Binder design against a 2'-5' RNA ligase family protein, change by change

The target is a 2'-5' RNA ligase family protein from Yeosuana aromativorans, and the sequence shown may be only one domain of it.

Target sequence: MNMSIIKTYNIRIVPTNSTYDDIFGFKKQFITKYGNHPLSNSNPHITLAQFDMDYQYHDKLINFFTQLAYNKTFNLSIEGFKVFPKLLFLDVPVTKEINLIHEQLKTIWVRDLHFKSSLLKISKTPHITISKTFDKATLEASFDFFSKMGYANTFEVNHLILTSREPSKTWDWEQKIILTS

Starting binder, 65 residues: MTLEELRALKAKYDEAERNGDAEGMADFRVTVWRASKSGELTDDDIEEVLDDDDFFDFDFDFDFQ

Modelled complex:
């Protein structure tokens, strides 16, 4: 019997304080106005990277990823609502700190874990998803509604969250990586 | 696996996503992971077919609960 167990992993930033509550409220407003859509019920976060990996490497992954704790805390800005073809989101401009963490993740993935680079998916456009929708009219209407709000905010990043799930299920494990103040 | 086969699998993934088929989406990702690990797919093959901005820049919560 094959004992290989593949898990899906995501390392992310979670907005803090009132910023989290604001975004959660926007996601609830979307559901109220347009119904449930893919990702409508996800918790507010900014994905740094996502990958699938055999669980046999779990402890080794943790050992290397906790080294991200050496990064200092930093601030991020949220700069309004934007759209991709099927996604309404809040824009988070990339910073030198995010770029550094991306390079550290790539280095750990290839050099220390010996995995192929294409299996690590880096989020090149940091963002906080409000909802995904395959209905073009809903996307256009929601963008018109939310963009008039003109939301902007700034929050401190003082930790990262590494989370995992079975590939077809919801997130059910996490570990906090506390940054250096 | 060939690029043509990978593109066909990606089309099935796109259909699974439209239908909320978390198992179908997961099957694709696991298949690609295993094919890459075994050397059946290269980094170039994966990047040719999979646009990072379209495929992995979004939240991948398949469960609406």

Every structure and every outcome described here was computed; nothing was measured in a laboratory.

The first design made three changes to the starting binder, its parent: p.Arg34Ser in helix 2, and p.Asp57Leu and p.Phe64Asn in the C-terminal loop. Predicted binding was weaker. Arg34 had only brushed the target's Ser4 and Ile6, and Ser34 reached nothing lasting. Leu57 gained contact with the target's Phe84, but Asn64 gave up Phe64's contact with Pro38. The modelled pose also moved, and binder Glu23 and Asp43 lost hydrogen bonds to the target's Ser168, Ser117 and Ser118. Those losses may have outweighed the new nonpolar contact. The starting binder remained the parent.

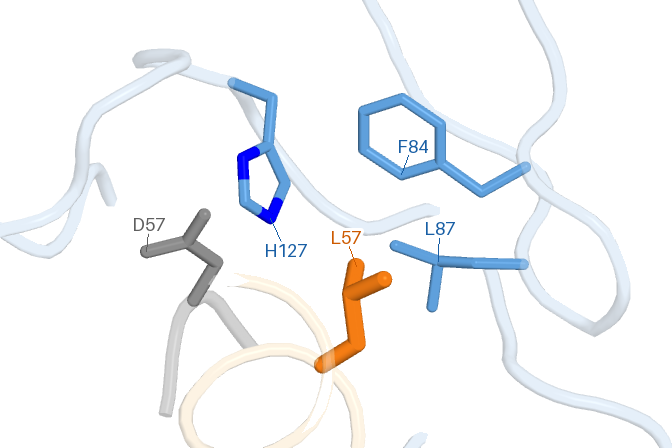
Close-up of p.Asp57Leu near the target's Phe84, Leu87 and His127, with the old side chain gray, the new one orange and the target's residues blue. In every panel, a dashed line is a polar contact in that particular model; the text goes by what most predictions agree on, which may be fewer bonds.

The next design combined p.Glu17Gly in helix 1, p.Arg29Lys in helix 2 and p.Phe60Tyr in the loop. It ranked much lower than the parent. Glu17 had formed a salt bridge with the target's Lys132 and rested against Phe134; glycine, with no side chain, did neither. Arg29 had paired with the target's Asp52 and hydrogen-bonded to Thr8 and the backbone of Pro167. Lys29 stayed near Asp52 but lost the salt bridge and both hydrogen bonds, while still sitting close to the like-charged Arg165. Keeping a positive charge was apparently not enough to keep these contacts, though the changes at 17 and 29 cannot be separated. The parent was kept.

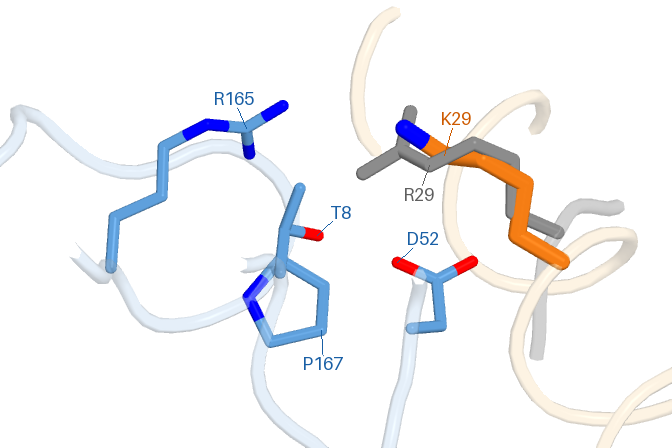
Close-up of p.Arg29Lys with the target's Thr8, Asp52, Arg165 and Pro167.

Another design carried p.Lys37Met, near the end of helix 2, and p.Phe55His in the loop. Predicted affinity was higher. Lys37 had only skimmed the target's Tyr57 and Phe115, whereas Met37 settled against Phe115. Phe55 had no lasting contact, and His55 came to rest on Phe84. A nonpolar methionine probably suits an aromatic neighbor better than a charged lysine does, but the two changes came together and share the credit. Both were carried forward, and this design became the parent.

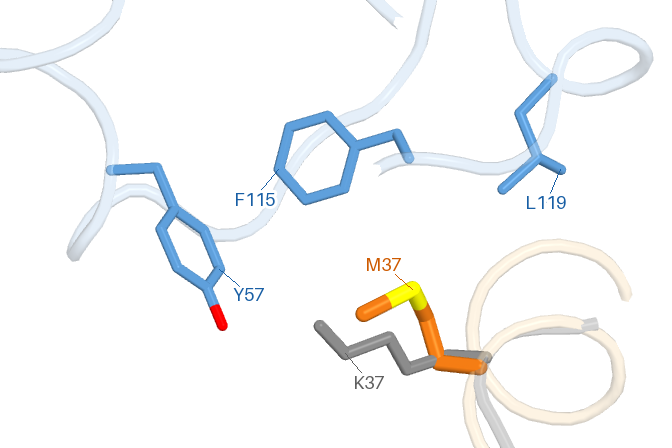
Close-up of p.Lys37Met beside the target's Tyr57, Phe115 and Leu119.

Two loop phenylalanines were then replaced, through p.Phe58His and p.Phe62Gly. Predicted binding was essentially unchanged. Phe58 and His58 alike only grazed the target's Gln50. Phe62 had held nothing steadily, and Gly62 came lightly near Asn41, Ser42 and Thr170. With so little contact on either side of the swap, there was probably little to lose. The parent stayed.

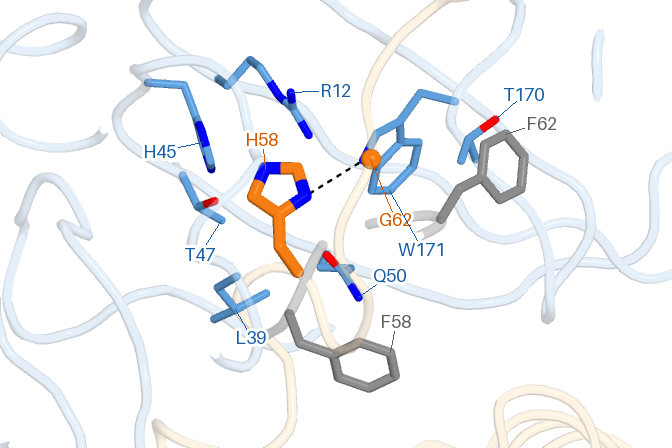
Close-up of p.Phe58His and p.Phe62Gly with the target's Arg12, Leu39, His45, Thr47, Gln50, Thr170 and Trp171.

p.Arg18Leu in helix 1 and p.Asp54Tyr in the loop were tried next. The model ranked this design level with the parent. Arg18 and Leu18 both lay against the target's Phe134, a nonpolar surface that leucine can meet without a charge. Asp54 had made only a light approach to Lys124, which Tyr54 did not keep. Neither change was carried forward.

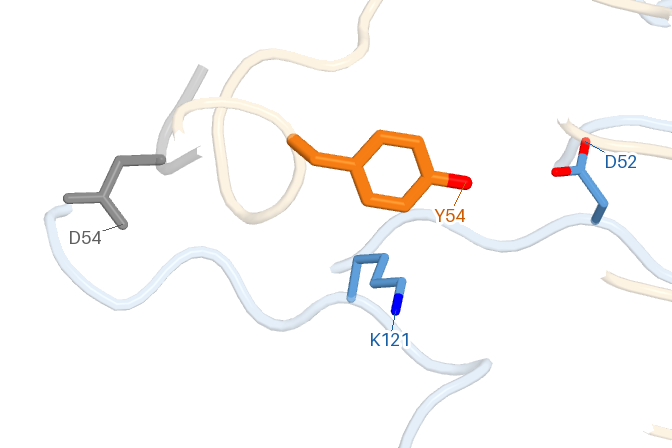
Close-up of p.Asp54Tyr, with the old binder laid onto the new pose, near the target's Asp52 and Lys121.

A design with p.Glu23Phe in helix 2 and p.Gly39Ala in the loop after it was, by the model, less likely to bind. At position 23, both residues merely touched the target's Ser168. Gly39 had been lightly near Lys116, and Ala39 was not. Elsewhere, Arg29 lost its hydrogen bond to Thr8 and Met37 its contact with Phe115, while Ser38 and Asp43 gained hydrogen bonds to Lys116 and Ser117. The two losses may explain the drop, but not which change caused it. The parent held.

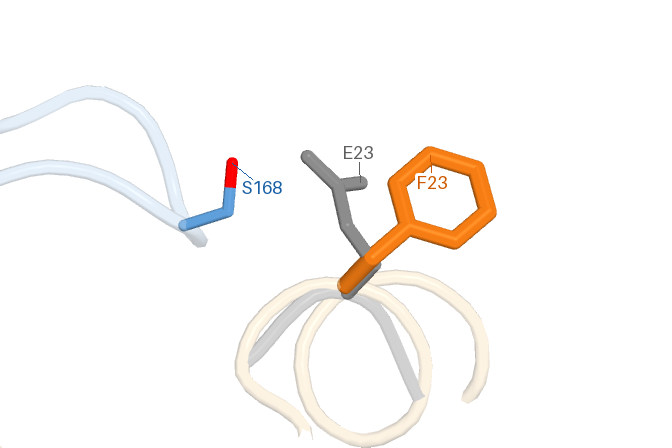
Close-up of p.Glu23Phe with the target's Ser168.

The following design joined p.Arg29Val in helix 2, p.Glu47Asn in helix 3 and p.Phe60Ile in the loop. Predicted affinity was lower. Val29 still lay against the target's Asp52 and Pro167, but the salt bridge and hydrogen bonds of Arg29 were gone. Position 47 only grazed Ser118 before and after. The backbone at Ile60 gained a hydrogen bond to Arg165, and His55 gained contact with Pro85. Valine has no charge to offer Asp52, which probably hurt more than these gains helped. The parent was unchanged.

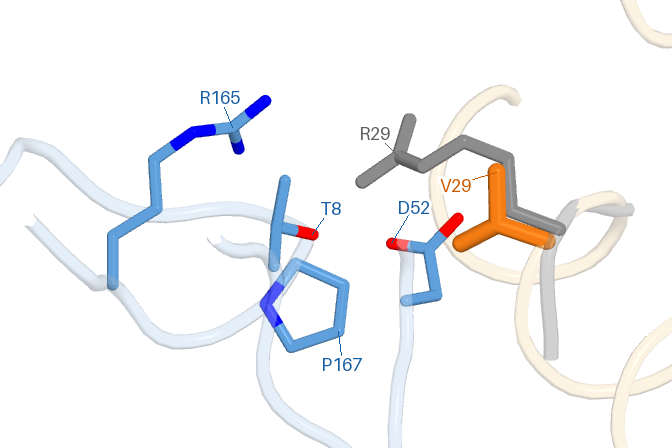
Close-up of p.Arg29Val with the target's Thr8, Asp52, Arg165 and Pro167.

p.Val32Ala in helix 2 came with p.Asp57Asn in the loop. This design ranked lower. Val32 and Ala32 both touched the target's Leu119 only lightly. Asp57 had rested on Thr47, and Asn57 found no lasting partner. The pose moved, bringing Glu47 against Ser118 and Leu50 against Lys121, but Asp59 lost its hydrogen bond to His45. The contacts do not settle which of these mattered most. Neither change was kept.

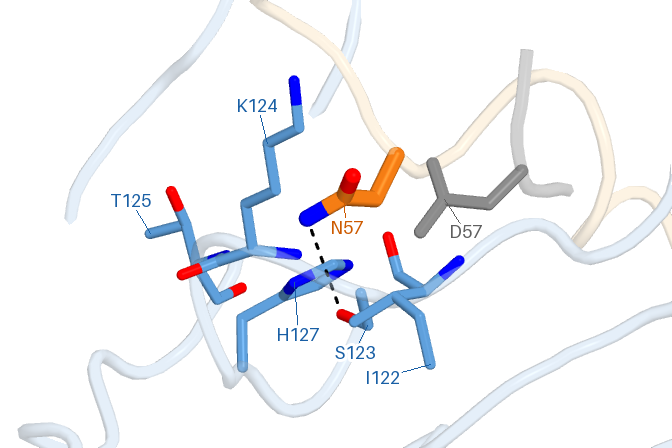
Close-up of p.Asp57Asn, with the old binder laid onto the new pose, near the target's Ile122, Ser123, Lys124, Thr125 and His127.

Position 23 was revisited with p.Glu23Leu, alongside p.Phe56Glu in the loop. Predicted binding stayed about the same. Leu23, like Glu23, only skimmed the target's Ser168. Phe56 had brushed Lys121; Glu56 instead came lightly near Phe84 and Lys132. Opposite charges attract, but no steady salt bridge with Lys132 appeared, which may be why nothing was gained. The parent remained in place.

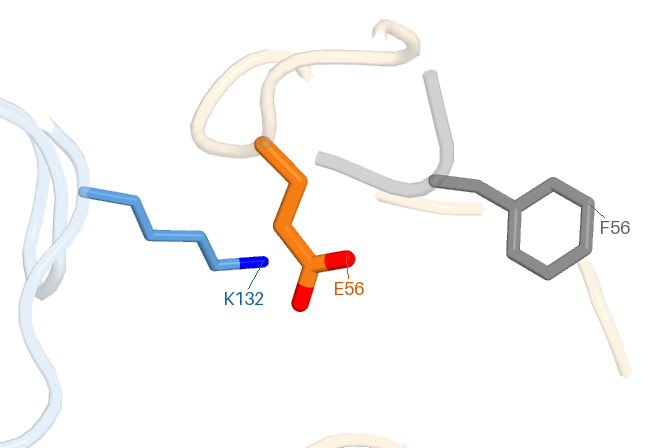
Close-up of p.Phe56Glu, with the old binder laid onto the new pose, near the target's Lys132.

Another design placed p.Ala26Val and p.Arg29Val together in helix 2, with p.Glu47Gly in helix 3. Predicted binding was far weaker. Val26 kept Ala26's contacts with the target's Pro167 and Ser168, and position 47 still barely met Ser118. Val29 kept only its contact with Asp52, losing the salt bridge and hydrogen bonds. Val30 also came away from Pro167, and the backbones of Ser36 and Leu41 lost their hydrogen bonds to Lys116. New contacts from Ser36, Ile46 and Phe62 did not make up for this. The lost charge pairing is a likely contributor, though not an isolated one. The parent was retained.

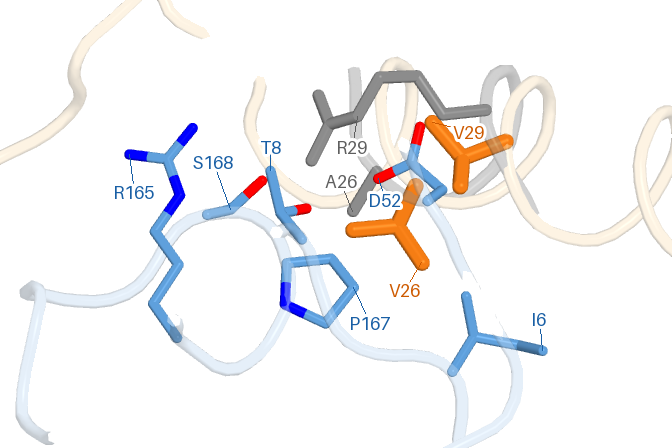
Close-up of p.Arg29Val and p.Ala26Val with the target's Ile6, Thr8, Asp52, Arg165, Pro167 and Ser168.

Three nonpolar side chains went in with p.Glu47Val and p.Leu50Phe in helix 3 and p.Phe62Met in the loop. The design was predicted to bind less well. Val47 touched the target's Ser118 as lightly as Glu47 had, Phe50 only skimmed Lys121, and position 62 had no lasting contact either way. Asp59 lost its hydrogen bond to His45. These small differences do not fully explain the result. None of the changes was adopted.

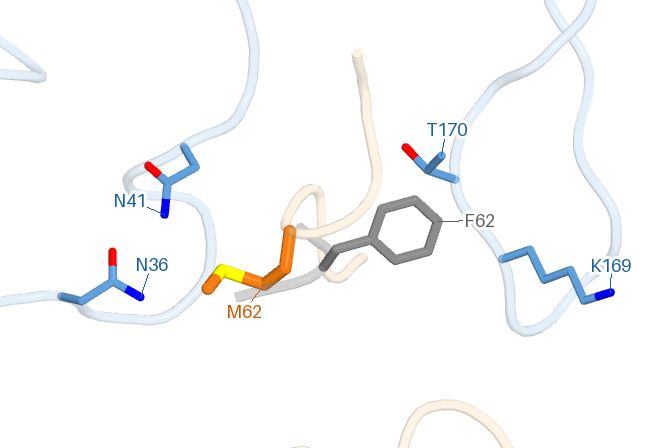
Close-up of p.Phe62Met with the target's Asn36, Asn41, Lys169 and Thr170.

p.Ser36Gly in helix 2, p.Glu47Asn in helix 3 and p.Phe64Leu in the loop formed the next combination. Predicted binding was improved. Gly36 kept the backbone hydrogen bond to the target's Lys116 but lost Ser36's contact with Leu119, which Met37 now reached. Asn47 sat firmly against Ser118, where Glu47 had only grazed it, and Leu64 lay against Asn41. The backbone hydrogen bond from Leu41 to Lys116 was lost. An uncharged polar asparagine may suit Ser118, yet the same change made no such contact in the earlier design that carried it, so the credit stays shared. All three changes joined Met37 and His55 in a new parent.

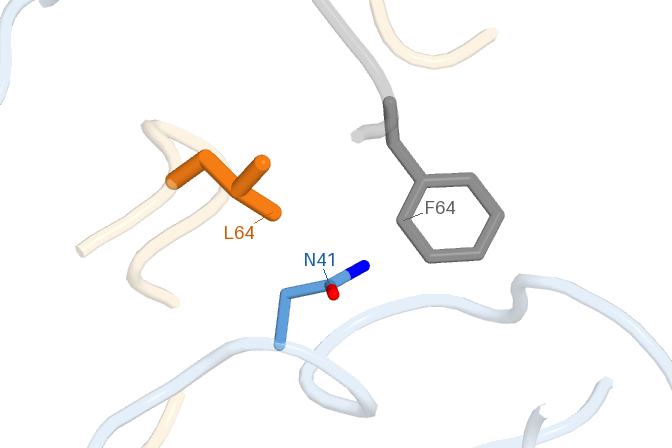
Close-up of p.Phe64Leu, with the old binder laid onto the new pose, near the target's Asn41.

From this parent, p.Asp57Ile was paired with p.Phe62Gly, both in the loop. Predicted affinity did not noticeably change. Asp57 had rested on the target's Leu87, and Ile57 lost that contact despite being nonpolar. Gly62 lightly touched Leu39, Ser42, Arg165 and Trp171, where Phe62 had touched only Arg165. Asp59 lost its hydrogen bond to His45. The loop seems able to trade weak contacts at little predicted cost. The parent stood.

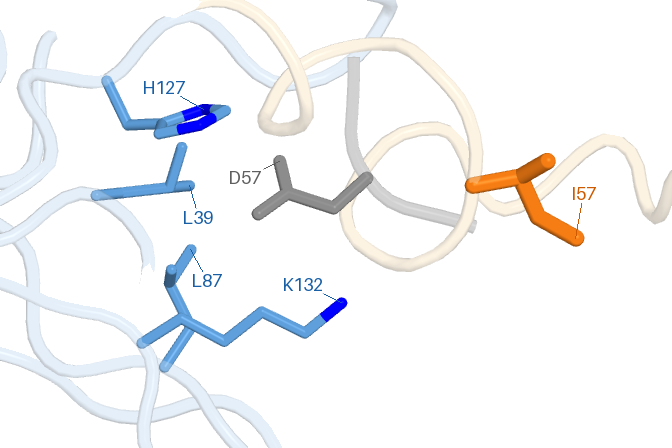
Close-up of p.Asp57Ile with the target's Leu39, Leu87, His127 and Lys132.

A further loop design had p.Asp57Ile, p.Phe58His and p.Asp61Glu. It ranked on a par with the parent. Ile57 again lost Leu87, and His58 gave up the target's Lys121 and Ser123 for a faint touch on Leu39. Asp61 had contacted and hydrogen-bonded to Trp171; Glu61, equally acidic but longer, hydrogen-bonded to His45 and Thr47 instead. Asp63 gained contact with Ser42, while Asp59 lost its hydrogen bond to His45. Gains and losses may roughly have balanced. The parent did not change.

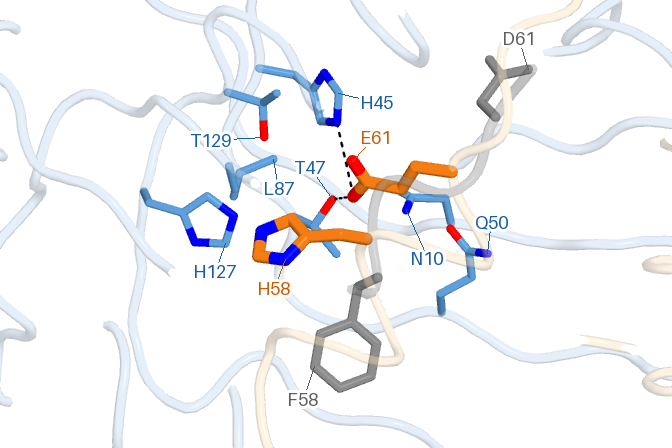
Close-up of p.Phe58His and p.Asp61Glu with the target's Asn10, His45, Thr47, Gln50, Leu87, His127 and Thr129.

p.Phe58His and p.Asp61Glu were then tested without the change at 57. Predicted binding was again unchanged. This time neither new side chain held the target steadily: the contacts of Phe58 with Lys121 and Ser123 disappeared, as did those of Asp61 with Trp171. That suggests these loop contacts add little to the prediction. The parent was kept.

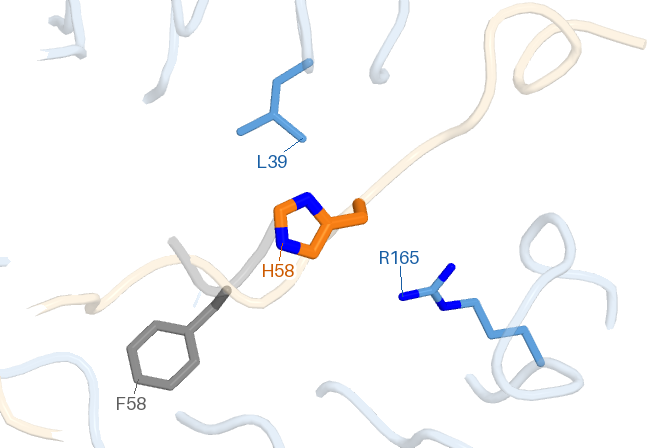
Close-up of p.Phe58His, with the old binder laid onto the new pose, near the target's Leu39 and Arg165.

Next came p.Glu17Asp in helix 1, p.Arg29Val in helix 2 and p.Asp59Ser in the loop. The design was less likely to bind, by the model. Asp17, still acidic, preserved the salt bridge with the target's Lys132 and the contact with Phe134. Val29 lost Arg29's salt bridge and hydrogen bonds. Ser59 only brushed Leu39, without Asp59's hydrogen bonds to His45 and Thr129. The pose moved, and Val30 left Pro167. Losing polar partners at both 29 and 59 probably contributed. The parent stayed in front.

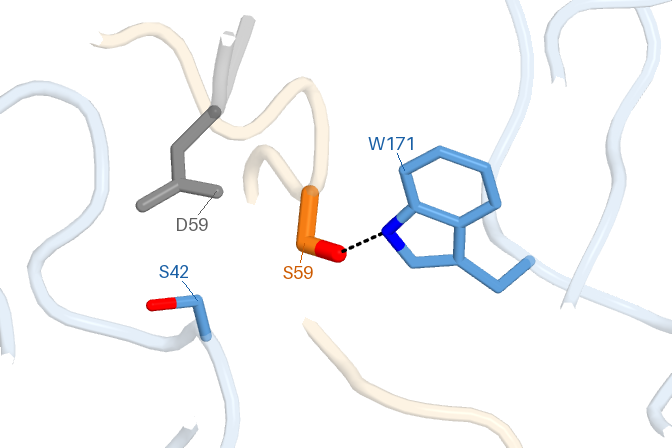
Close-up of p.Asp59Ser, with the old binder laid onto the new pose, near the target's Ser42 and Trp171.

A related design kept p.Arg29Val and p.Asp59Ser but added p.Ala26Gly in helix 2 in place of the change at 17. It ranked far lower than the parent. Gly26 only skimmed the target's Pro167 and Ser168, which Ala26 had held steadily. Positions 29 and 59 lost the same polar contacts as before, and Trp33 came away from Tyr57. Glycine's missing side chain may have deepened the loss, though the pose moved too. None of the changes was adopted.

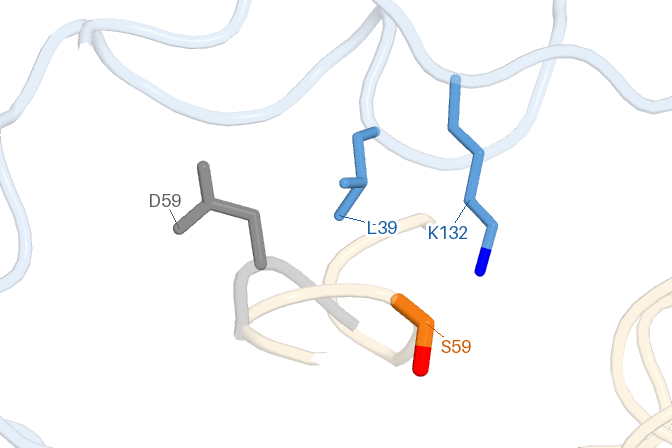
Close-up of p.Asp59Ser, with the old binder laid onto the new pose, near the target's Leu39 and Lys132.

The best design overall was therefore the parent carrying p.Ser36Gly, p.Lys37Met, p.Glu47Asn, p.Phe55His and p.Phe64Leu. It ranked far above the starting binder, with a confidently predicted interface.

Final binder: MTLEELRALKAKYDEAERNGDAEGMADFRVTVWRAGMSGELTDDDINEVLDDDDHFDFDFDFDLQ

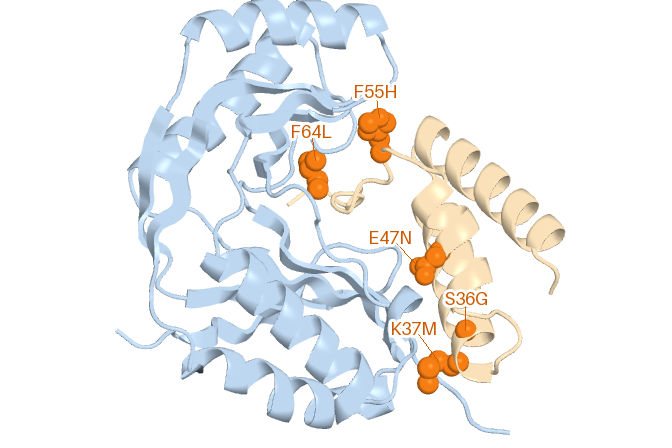
The whole final complex, with the target pale blue, the binder pale orange and the side chains that differ from the start shown as orange spheres.

What the predictions favor is a binder that presents helix 2 with arginine at 29. There it pairs with the target's Asp52 and hydrogen-bonds to Thr8 and the backbone of Pro167. Every design that replaced it, with lysine or valine, ranked lower, although other changes were always present. Around it, the target offers a nonpolar surface. Val30 meets Ile6 and Pro167, Trp33 meets Trp109, Phe115 and Leu119 among others, and Met37 adds to the contact with Phe115 and Leu119. Val30 and Trp33 were never varied, so their importance is read from contacts alone. Alanine at 26 fits against Pro167 and Ser168; glycine weakened that contact, while valine kept it, and both appeared only in poorly ranked designs that had also lost Arg29.

In helix 1, an acid at 17 suits Lys132: aspartate kept the salt bridge and glycine lost it. In helix 3, Asp43 hydrogen-bonds to Ser117 and Ser118 and was never replaced, while asparagine at 47 can rest on Ser118. The C-terminal loop is more forgiving. Histidine at 58, glycine at 62 and glutamate at 61 left predicted binding about the same, whereas His55 and Leu64 came with improvements they share with other changes. The main things to avoid are giving up the charge pairing at 29, removing the acid at 17, and counting on new loop contacts to repay losses in the helices.